# Fitting a minibinder to a bacterial MIP18 family-like domain

A protein surface where a strand edge runs beside a helix poses a mixed chemical problem: backbone groups need hydrogen bonds, nonpolar side chains need cover, and charges need compatible neighbours. Our target, a bacterial MIP18 family-like domain-containing protein, presents such a site to a 72-residue minibinder.

Target sequence: MSGLQINEAGSRTRPTRDALIEALCTVYDPEIPVNIYDLGLIYRLEVDAEGKVEVDMTLTAPACPVAGTLPHEVGRVIDAVPGVTDATIRLVWQPPWNQERMSDEAKFQLGLL

Starting binder: QSRRELALEALDEFREAYEEDPGDEDPQAAYAAALARFAERGGDVPISSSGWSRLRENPEAFEEIFEEEVLR

Here is the predicted structure of the unmutated complex.
């Protein structure tokens, strides 16, 4: 965070997209030491006027045994962002994830560039 | 196939996996597999953050949560 949180007494402030992305960057894949946002696992991130957040996310493998664990962590960090009133985490598998979805920073960090 | 039919198949797969192997002590793996197969067949899994928390804490509630959150 680049400074103090927005007015906590008001509680009606919409969450910013940047704050939601920062929260997602704290969640890590259990097998690849990269946060899920830089891995490219977040396919869609929307927030409406009421502070309701929708996240479309996927996993690195189709039948991943942690399919319940990662979405729970995403829900937890999104819920903690000031102004979030509700969050829905949609687990999807189309399009399938692959390594090309990683950010250039993540690829560089893993030695893939 | 209707969304309801896909969902009932997913519940059946969870039940079979969870009940099949007393040596398989991980009910989280059972529901994760059911969710993955539901989604691969074109089902979406729009579960609220509180629903994911309930599932994490009590995987045996998968059928109830799935019906409340996914089938509604």
């Amino acid at each position: 965070m680049s400074g103090l949180q927005i007015n906590e007494a008001g509680s009606r402030t919409r969450p910013t997209r940047d704050a939601l992305i920062e929260a997602l960057c704290t969640v890590y894949d259990p097998e690849i030491p990269v946060n899920i946002y830089d891995l490219g696992l977040i396919y869609r991130l929307e927030v409406d006027a009421e502070g309701k957040v929708e996240v479309d996310m996927t996993l690195t493998a189709p039948a991943c045994p942690v399919a319940g664990t990662l979405p729970h962590e995403v829900g937890r960090v999104i819920d903690a962002v000031p102004g979030v009133t509700d969050a829905t985490i949609r687990l999807v598998w189309q399009p399938p994830w692959n390594q090309e979805r990683m950010s250039d920073e993540a690829k560089f960090q893993l030695g893939l560039l | 196939q209707s969304r309801r039919e896909l969902a009932l198949e997913a519940l059946d797969e969870f039940r079979e996996a969870y009940e099949e192997d007393p040596g398989d002590e991980d009910p989280q793996a059972a529901y994760a597999a059911a969710l993955a197969r539901f989604a691969e067949r074109g089902g979406d899994v729009p579960i609220s953050s509180s629903g994911w928390s309930r599932l994490r804490e009590n995987p045996e509630a998968f059928e109830e949560i799935f019906e409340e959150e996914v089938l509604r």

All structures and outcomes here come from computation, not experiment. Every change is in the binder, and each variant is compared with the parent sequence, meaning the best design so far.

## D44Q, V45F, I47Q, W52M

Problem: Binder Asp44 forms a salt bridge with target Arg90, while Val45 and Ile47 pair backbones with target Leu91 and Ile89. Binder Trp52 lies against target Gly68, Pro71, His72, Ile89 and Leu91, hydrogen-bonding to the Ile89 backbone. Do these changes help or harm?

Solution: They greatly harm predicted binding. No reliable pose emerges, perhaps partly because methionine lacks tryptophan's broad ring and hydrogen-bond donor.

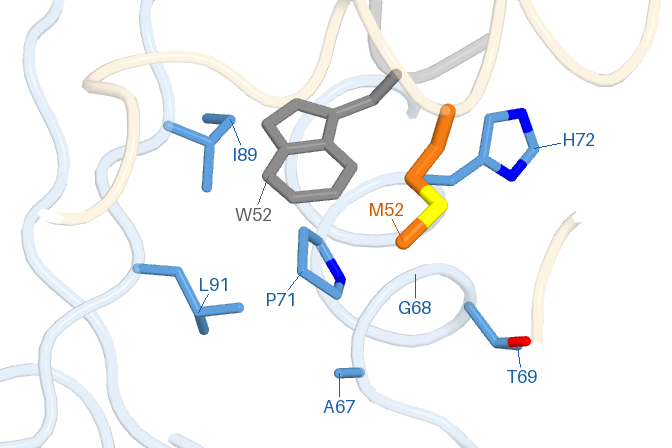
W52M overlaid on the parent's pose, with the old side chain gray, the new orange, and target residues including Pro71 and Ile89 blue. The close-ups each come from a single predicted structure, whose polar contacts are dashed; the text follows the consensus of the predictions, so the two can differ.

## Q28R, I47F, W52Y, R56E

Problem: Besides binder Ile47 and Trp52, this variant replaces Gln28, which grazes target Pro65 and Thr69, and Arg56, which rests on target His72. What is the consequence?

Solution: Sharply reduced binding is predicted. The binder cannot be placed with confidence, so contacts cannot explain the loss.

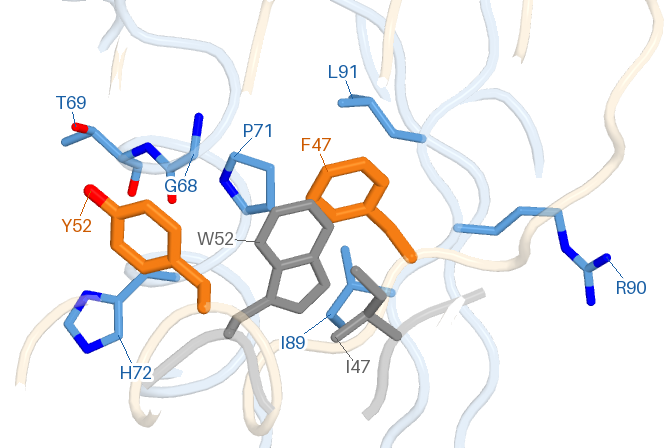
W52Y and I47F overlaid on the parent's pose, near target Pro71, Ile89 and Leu91.

## A32V, V45Y

Problem: Binder Ala32 touches target Pro65, and Val45 pairs with target Leu91. Would this variant bind weaker or stronger?

Solution: Much weaker, by prediction, with no dependable pose. Both side chains grow, so crowding is plausible.

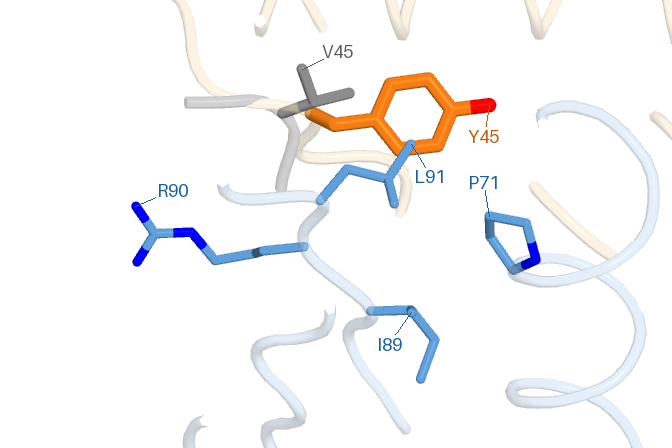
V45Y near target Pro71, Arg90 and Leu91.

## S53A, R56Y

Problem: Binder Ser53 hydrogen-bonds to target His72, and binder Arg56 leans on the same histidine. Do the changes help or harm?

Solution: They help predicted binding, and both enter the parent sequence. Binder Ala53 only brushes the histidine, but Tyr56 covers target Thr69 and His72, and Ala36 gains contact with target Pro62. An aromatic ring may suit histidine better than a flexible cation does, although neither change is tested alone.

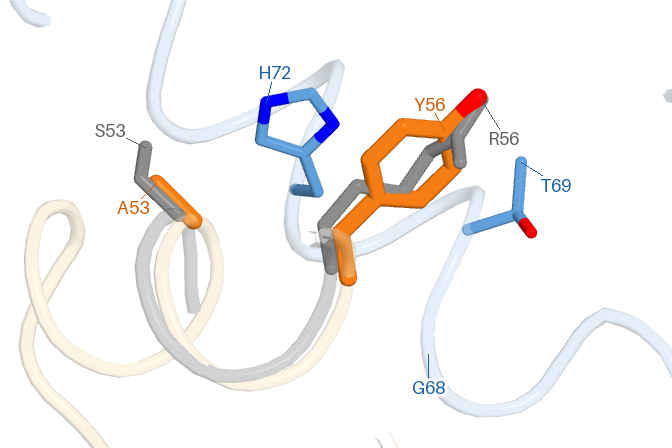
R56Y and S53A beside target Thr69 and His72.

## I47H, Y56S

Problem: Binder Ile47 pairs with target Ile89, and Tyr56 covers target Thr69 and His72. What happens to binding?

Solution: Computed binding falls steeply, leaving the pose uncertain. Serine probably covers too little surface, and histidine adds polarity beside a nonpolar patch.

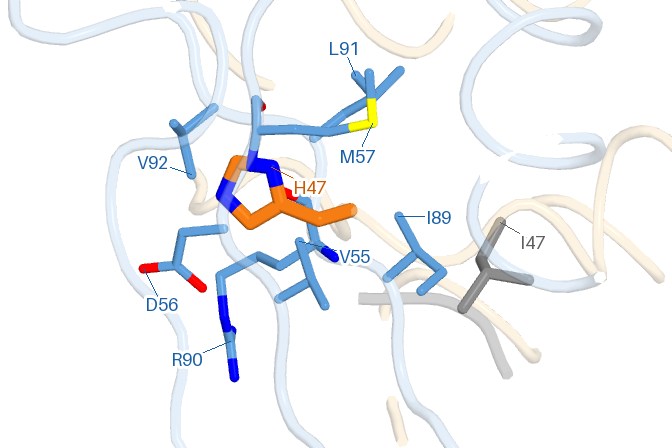
I47H overlaid on the parent's pose, near target Ile89 and Leu91.

## S49F, W52N

Problem: Binder Ser49 sits against target Gly75, hydrogen-bonding to target Asp79 and the Ala87 backbone. Binder Trp52 spans the target's helix and strand. Is the variant weaker or stronger?

Solution: Far weaker in the prediction, without a credible pose. Phenylalanine cannot replace serine's hydroxyl, and asparagine likely leaves tryptophan's space underfilled.

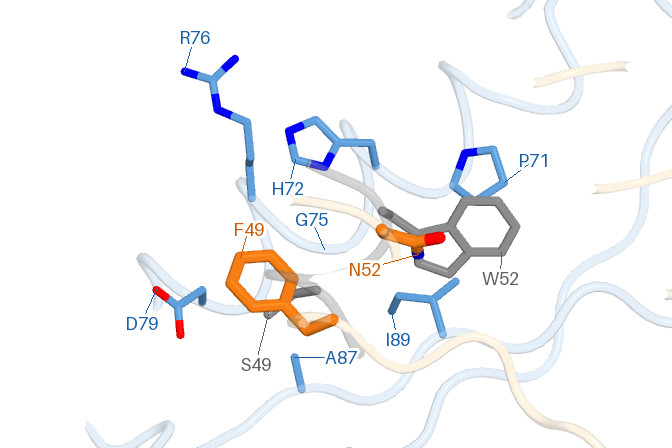
S49F and W52N near target Gly75, Asp79 and Ile89.

## W52D, A53N

Problem: Binder Trp52 donates a hydrogen bond to the target Ile89 backbone, while Ala53 skims target His72. Does replacing them help or harm?

Solution: It severely harms modelled binding. No pose is trustworthy, but aspartate would presumably be costly to bury among nonpolar groups.

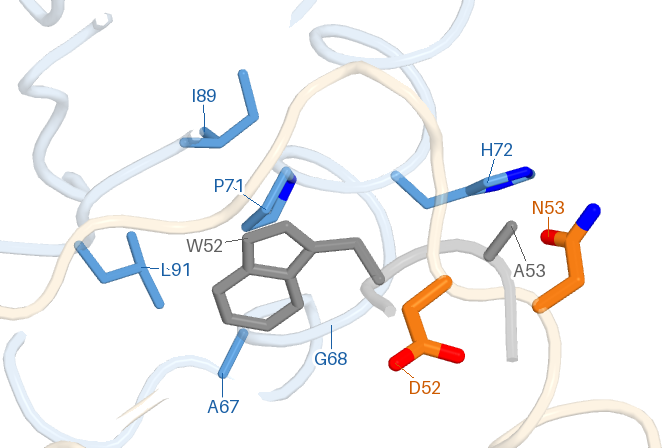
W52D and A53N overlaid on the parent's pose, near target His72 and Ile89.

## V45I, P46K

Problem: Binder Val45 pairs with target Leu91 and nestles against target Leu91 and Trp93, while Pro46 touches target Arg90. What is the consequence of these changes?

Solution: Predicted binding is greatly reduced. Binder Ile45 keeps the backbone bond but loses the packing. Binder Lys46 reaches target Thr88 and Arg90, bringing positive charges together, so repulsion may add to the loss.

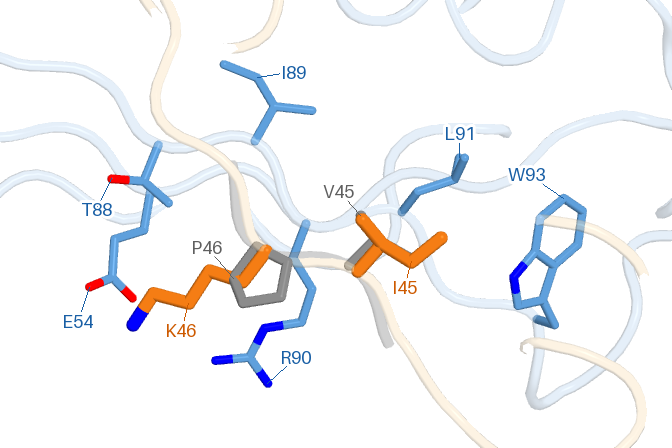
P46K and V45I beside target Thr88, Arg90 and Leu91.

## W52A, Y56A

Problem: Binder Trp52 and Tyr56 both touch target His72 and its neighbours. Would alanines bind weaker or stronger?

Solution: Much weaker binding is expected, and the pose is unresolved. Removing both rings probably sacrifices substantial buried surface.

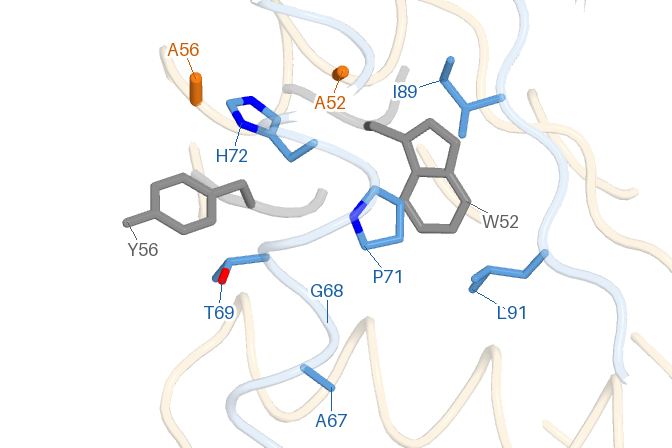
W52A and Y56A near target Thr69, Pro71 and His72.

## A39R, Y56E, N58H, E63L

Problem: Binder Ala39 meets target Trp93, and Tyr56 covers target Thr69 and His72. Binder Asn58 and Glu63 make no lasting contact. Do the changes help or harm?

Solution: They badly harm predicted binding, and no convincing complex forms. Losing the tyrosine ring is one possible cause.

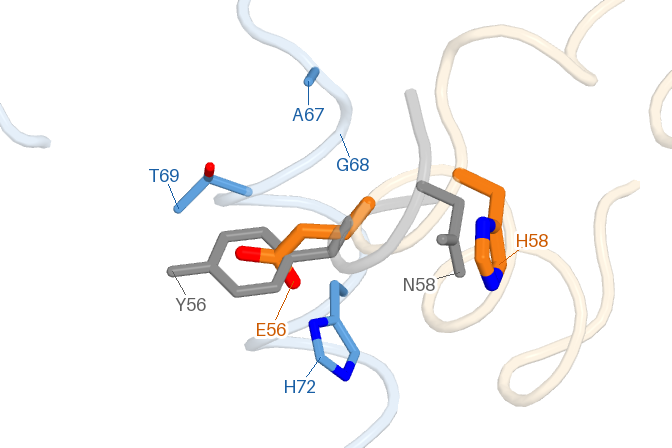
Y56E and N58H with target Thr69 and His72.

## L35Q, A36I, G43L, D44T

Problem: Binder Leu35 contacts target Trp93, which binder Gly43 grazes. Binder Ala36 touches target Pro62 and Ala63, and Asp44 bridges to target Arg90. How does binding respond?

Solution: Modelled binding drops sharply and the pose shifts. Binder Gln35 and Ile36 make only glancing contacts, Leu43 makes no steady one, and Thr44 meets target Val92 with the salt bridge gone. Binder Tyr31 also leaves target Gly68, and Val45 loses its backbone bond, suggesting that the disruption spreads.

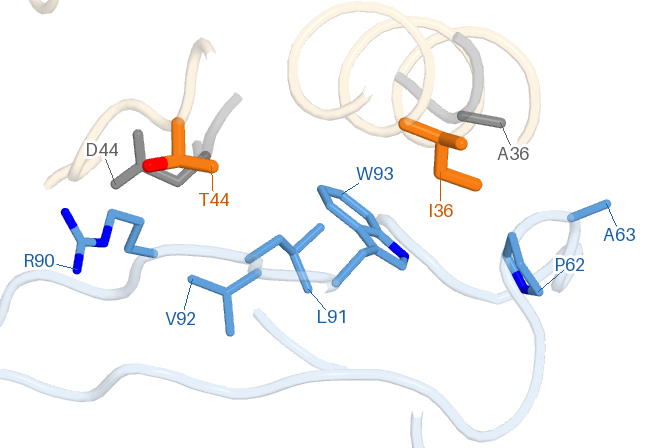
D44T and A36I near target Ala63, Arg90 and Val92.

## L35F, P46A

Problem: Binder Leu35 rests on target Trp93, and Pro46 on target Arg90. Is this variant weaker or stronger?

Solution: Weaker, by prediction. Binder Ala46 still touches target Arg90, but Phe35 merely brushes target Leu91 and Trp93, and Ala36 loses target Pro62. Looser packing may be responsible.

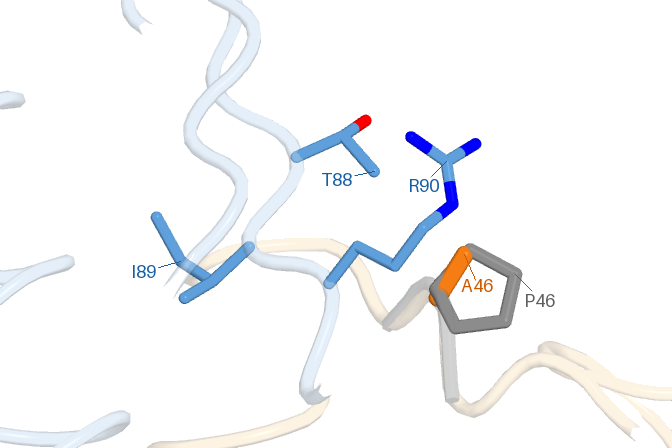
P46A beside target Thr88, Ile89 and Arg90.

## P46E, I47F, W52F, E67L

Problem: Binder Pro46 touches target Arg90, Ile47 and Trp52 hydrogen-bond to target Ile89, and binder Glu67 has no regular partner. Do the changes help or harm?

Solution: They greatly harm computed binding, with no settled pose. Phenylalanine at binder position 52 cannot donate tryptophan's hydrogen bond, which may contribute.

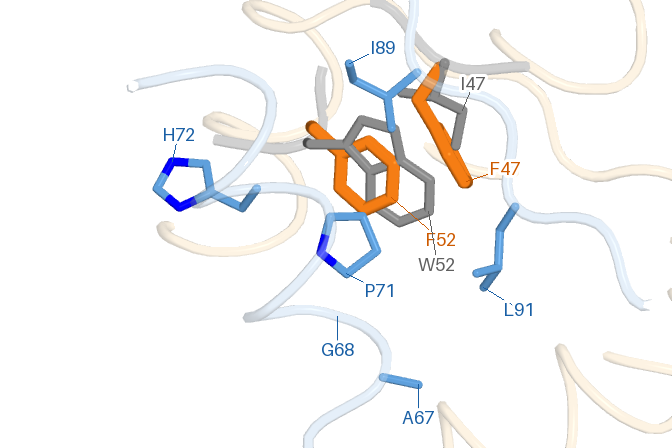
W52F and I47F near target Pro71, Ile89 and Leu91.

## A36G, E40S, S49Q, W52V

Problem: Binder Ala36 touches target Pro62 and Ala63, Ser49 bonds to target Asp79, and Trp52 to target Ile89. Binder Glu40 lacks a stable contact. What is the consequence?

Solution: Strongly reduced binding is predicted, and placement is unreliable. Valine may underfill tryptophan's space, while glycine may loosen the binder's helix.

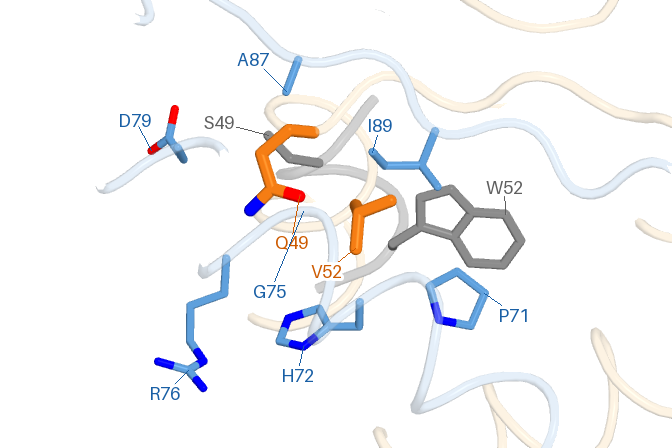
S49Q and W52V near target Gly75, Asp79 and Ile89.

## A29R, A39E, P46E, I47L

Problem: Binder Ala29 has no persistent contact, Ala39 touches target Trp93, Pro46 touches target Arg90, and Ile47 pairs with target Ile89. Is the variant weaker or stronger?

Solution: Much stronger, by prediction, and all four changes enter the parent sequence. Binder Glu39 reaches target Pro62 and Trp93, and Glu46 lies along target Thr88 and Arg90. Binder Leu47 keeps the backbone bond, while Arg29 finds no steady partner.

Elsewhere, binder Ala32 gains contact with target Pro65, Phe38 meets target Trp93, and the binder's Gly43 backbone hydrogen-bonds to that tryptophan. Binder Ala36 loses target Pro62, and Trp52 loses target His72. Fuller enclosure of target Trp93 and negative charge near target Arg90 may explain the gain, but no single change can be credited.

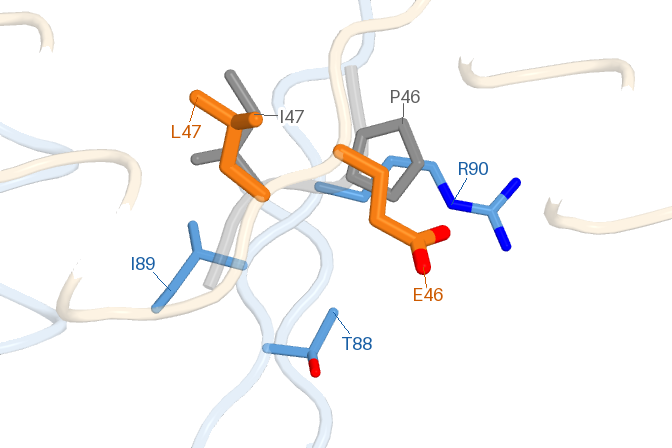
P46E and I47L beside target Thr88, Ile89 and Arg90.

## Y31N, W52Y

Problem: Binder Tyr31 touches target Gly68 and hydrogen-bonds to its backbone. Binder Trp52 contacts target Pro71, Ile89 and Leu91. Do the changes help or harm?

Solution: They severely harm predicted binding, leaving no clear pose. The smaller side chains may fail to reach the same partners.

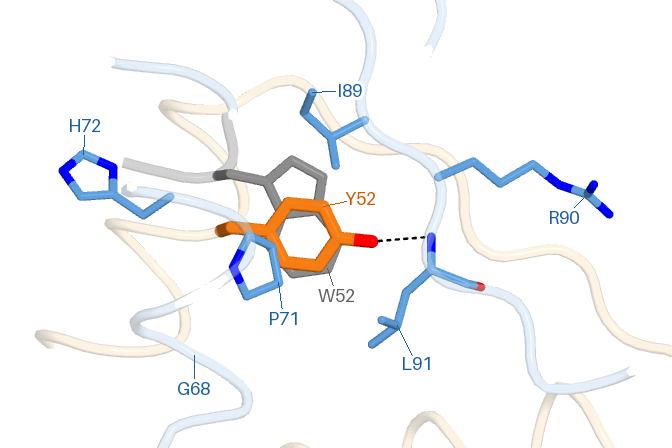
W52Y near target Pro71, Ile89 and Leu91.

## D44Y, V45R

Problem: Binder Asp44 touches target Val92 and forms a salt bridge with target Arg90, while Val45 pairs with target Leu91. What happens to binding?

Solution: Computed binding is greatly reduced, and the binder's position is doubtful. Removing an acid and adding a cation near target Arg90 is probably unfavourable.

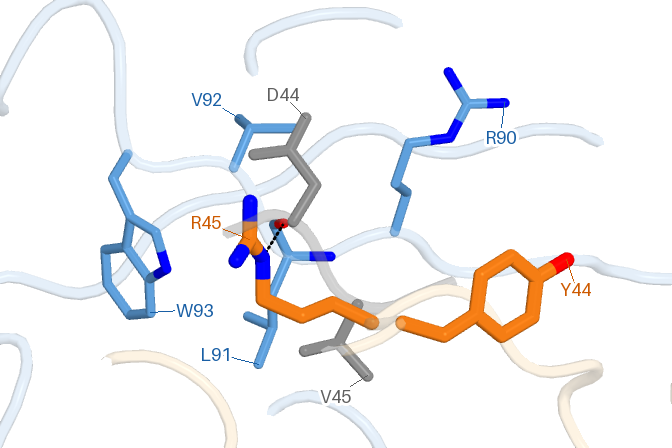
V45R and D44Y near target Arg90, Leu91 and Trp93.

## What this target wants from a binder

The best design carries A29R, A39E, P46E, I47L, S53A and R56Y. It has a confidently modelled interface and is predicted to bind far better than the start.

Final binder: QSRRELALEALDEFREAYEEDPGDEDPQRAYAAALARFEERGGDVELSSSGWARLYENPEAFEEIFEEEVLR

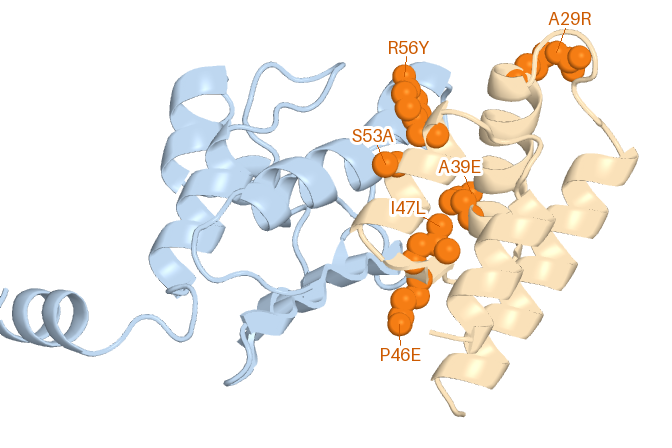
The final complex, with the target pale blue, the binder pale orange and side chains that differ from the start as orange spheres.

The predictions favour a short binder strand whose Val45 and Leu47 pair backbones with target Leu91 and Ile89, with acids at binder positions 44 and 46 beside target Arg90. In the following helix they favour a small hydrogen-bonding Ser49 facing target Asp79, Trp52 for nonpolar bulk and a bond to the target backbone, and small Ala53 with aromatic Tyr56 against target His72. Binder Tyr31 covers target Gly68, compact Ala32 and Ala36 fit against target Pro65 and Ala63, and binder Phe38, Glu39 and Gly43 surround target Trp93.

The predictions disfavour positive charge near target Arg90, larger residues at binder positions 45 and 49, and loss of the binder's Asp44, Trp52 or Tyr56. Every variant replacing Trp52 fares far worse, even with another aromatic ring. Because the changes always come in groups, each single-position preference remains an inference.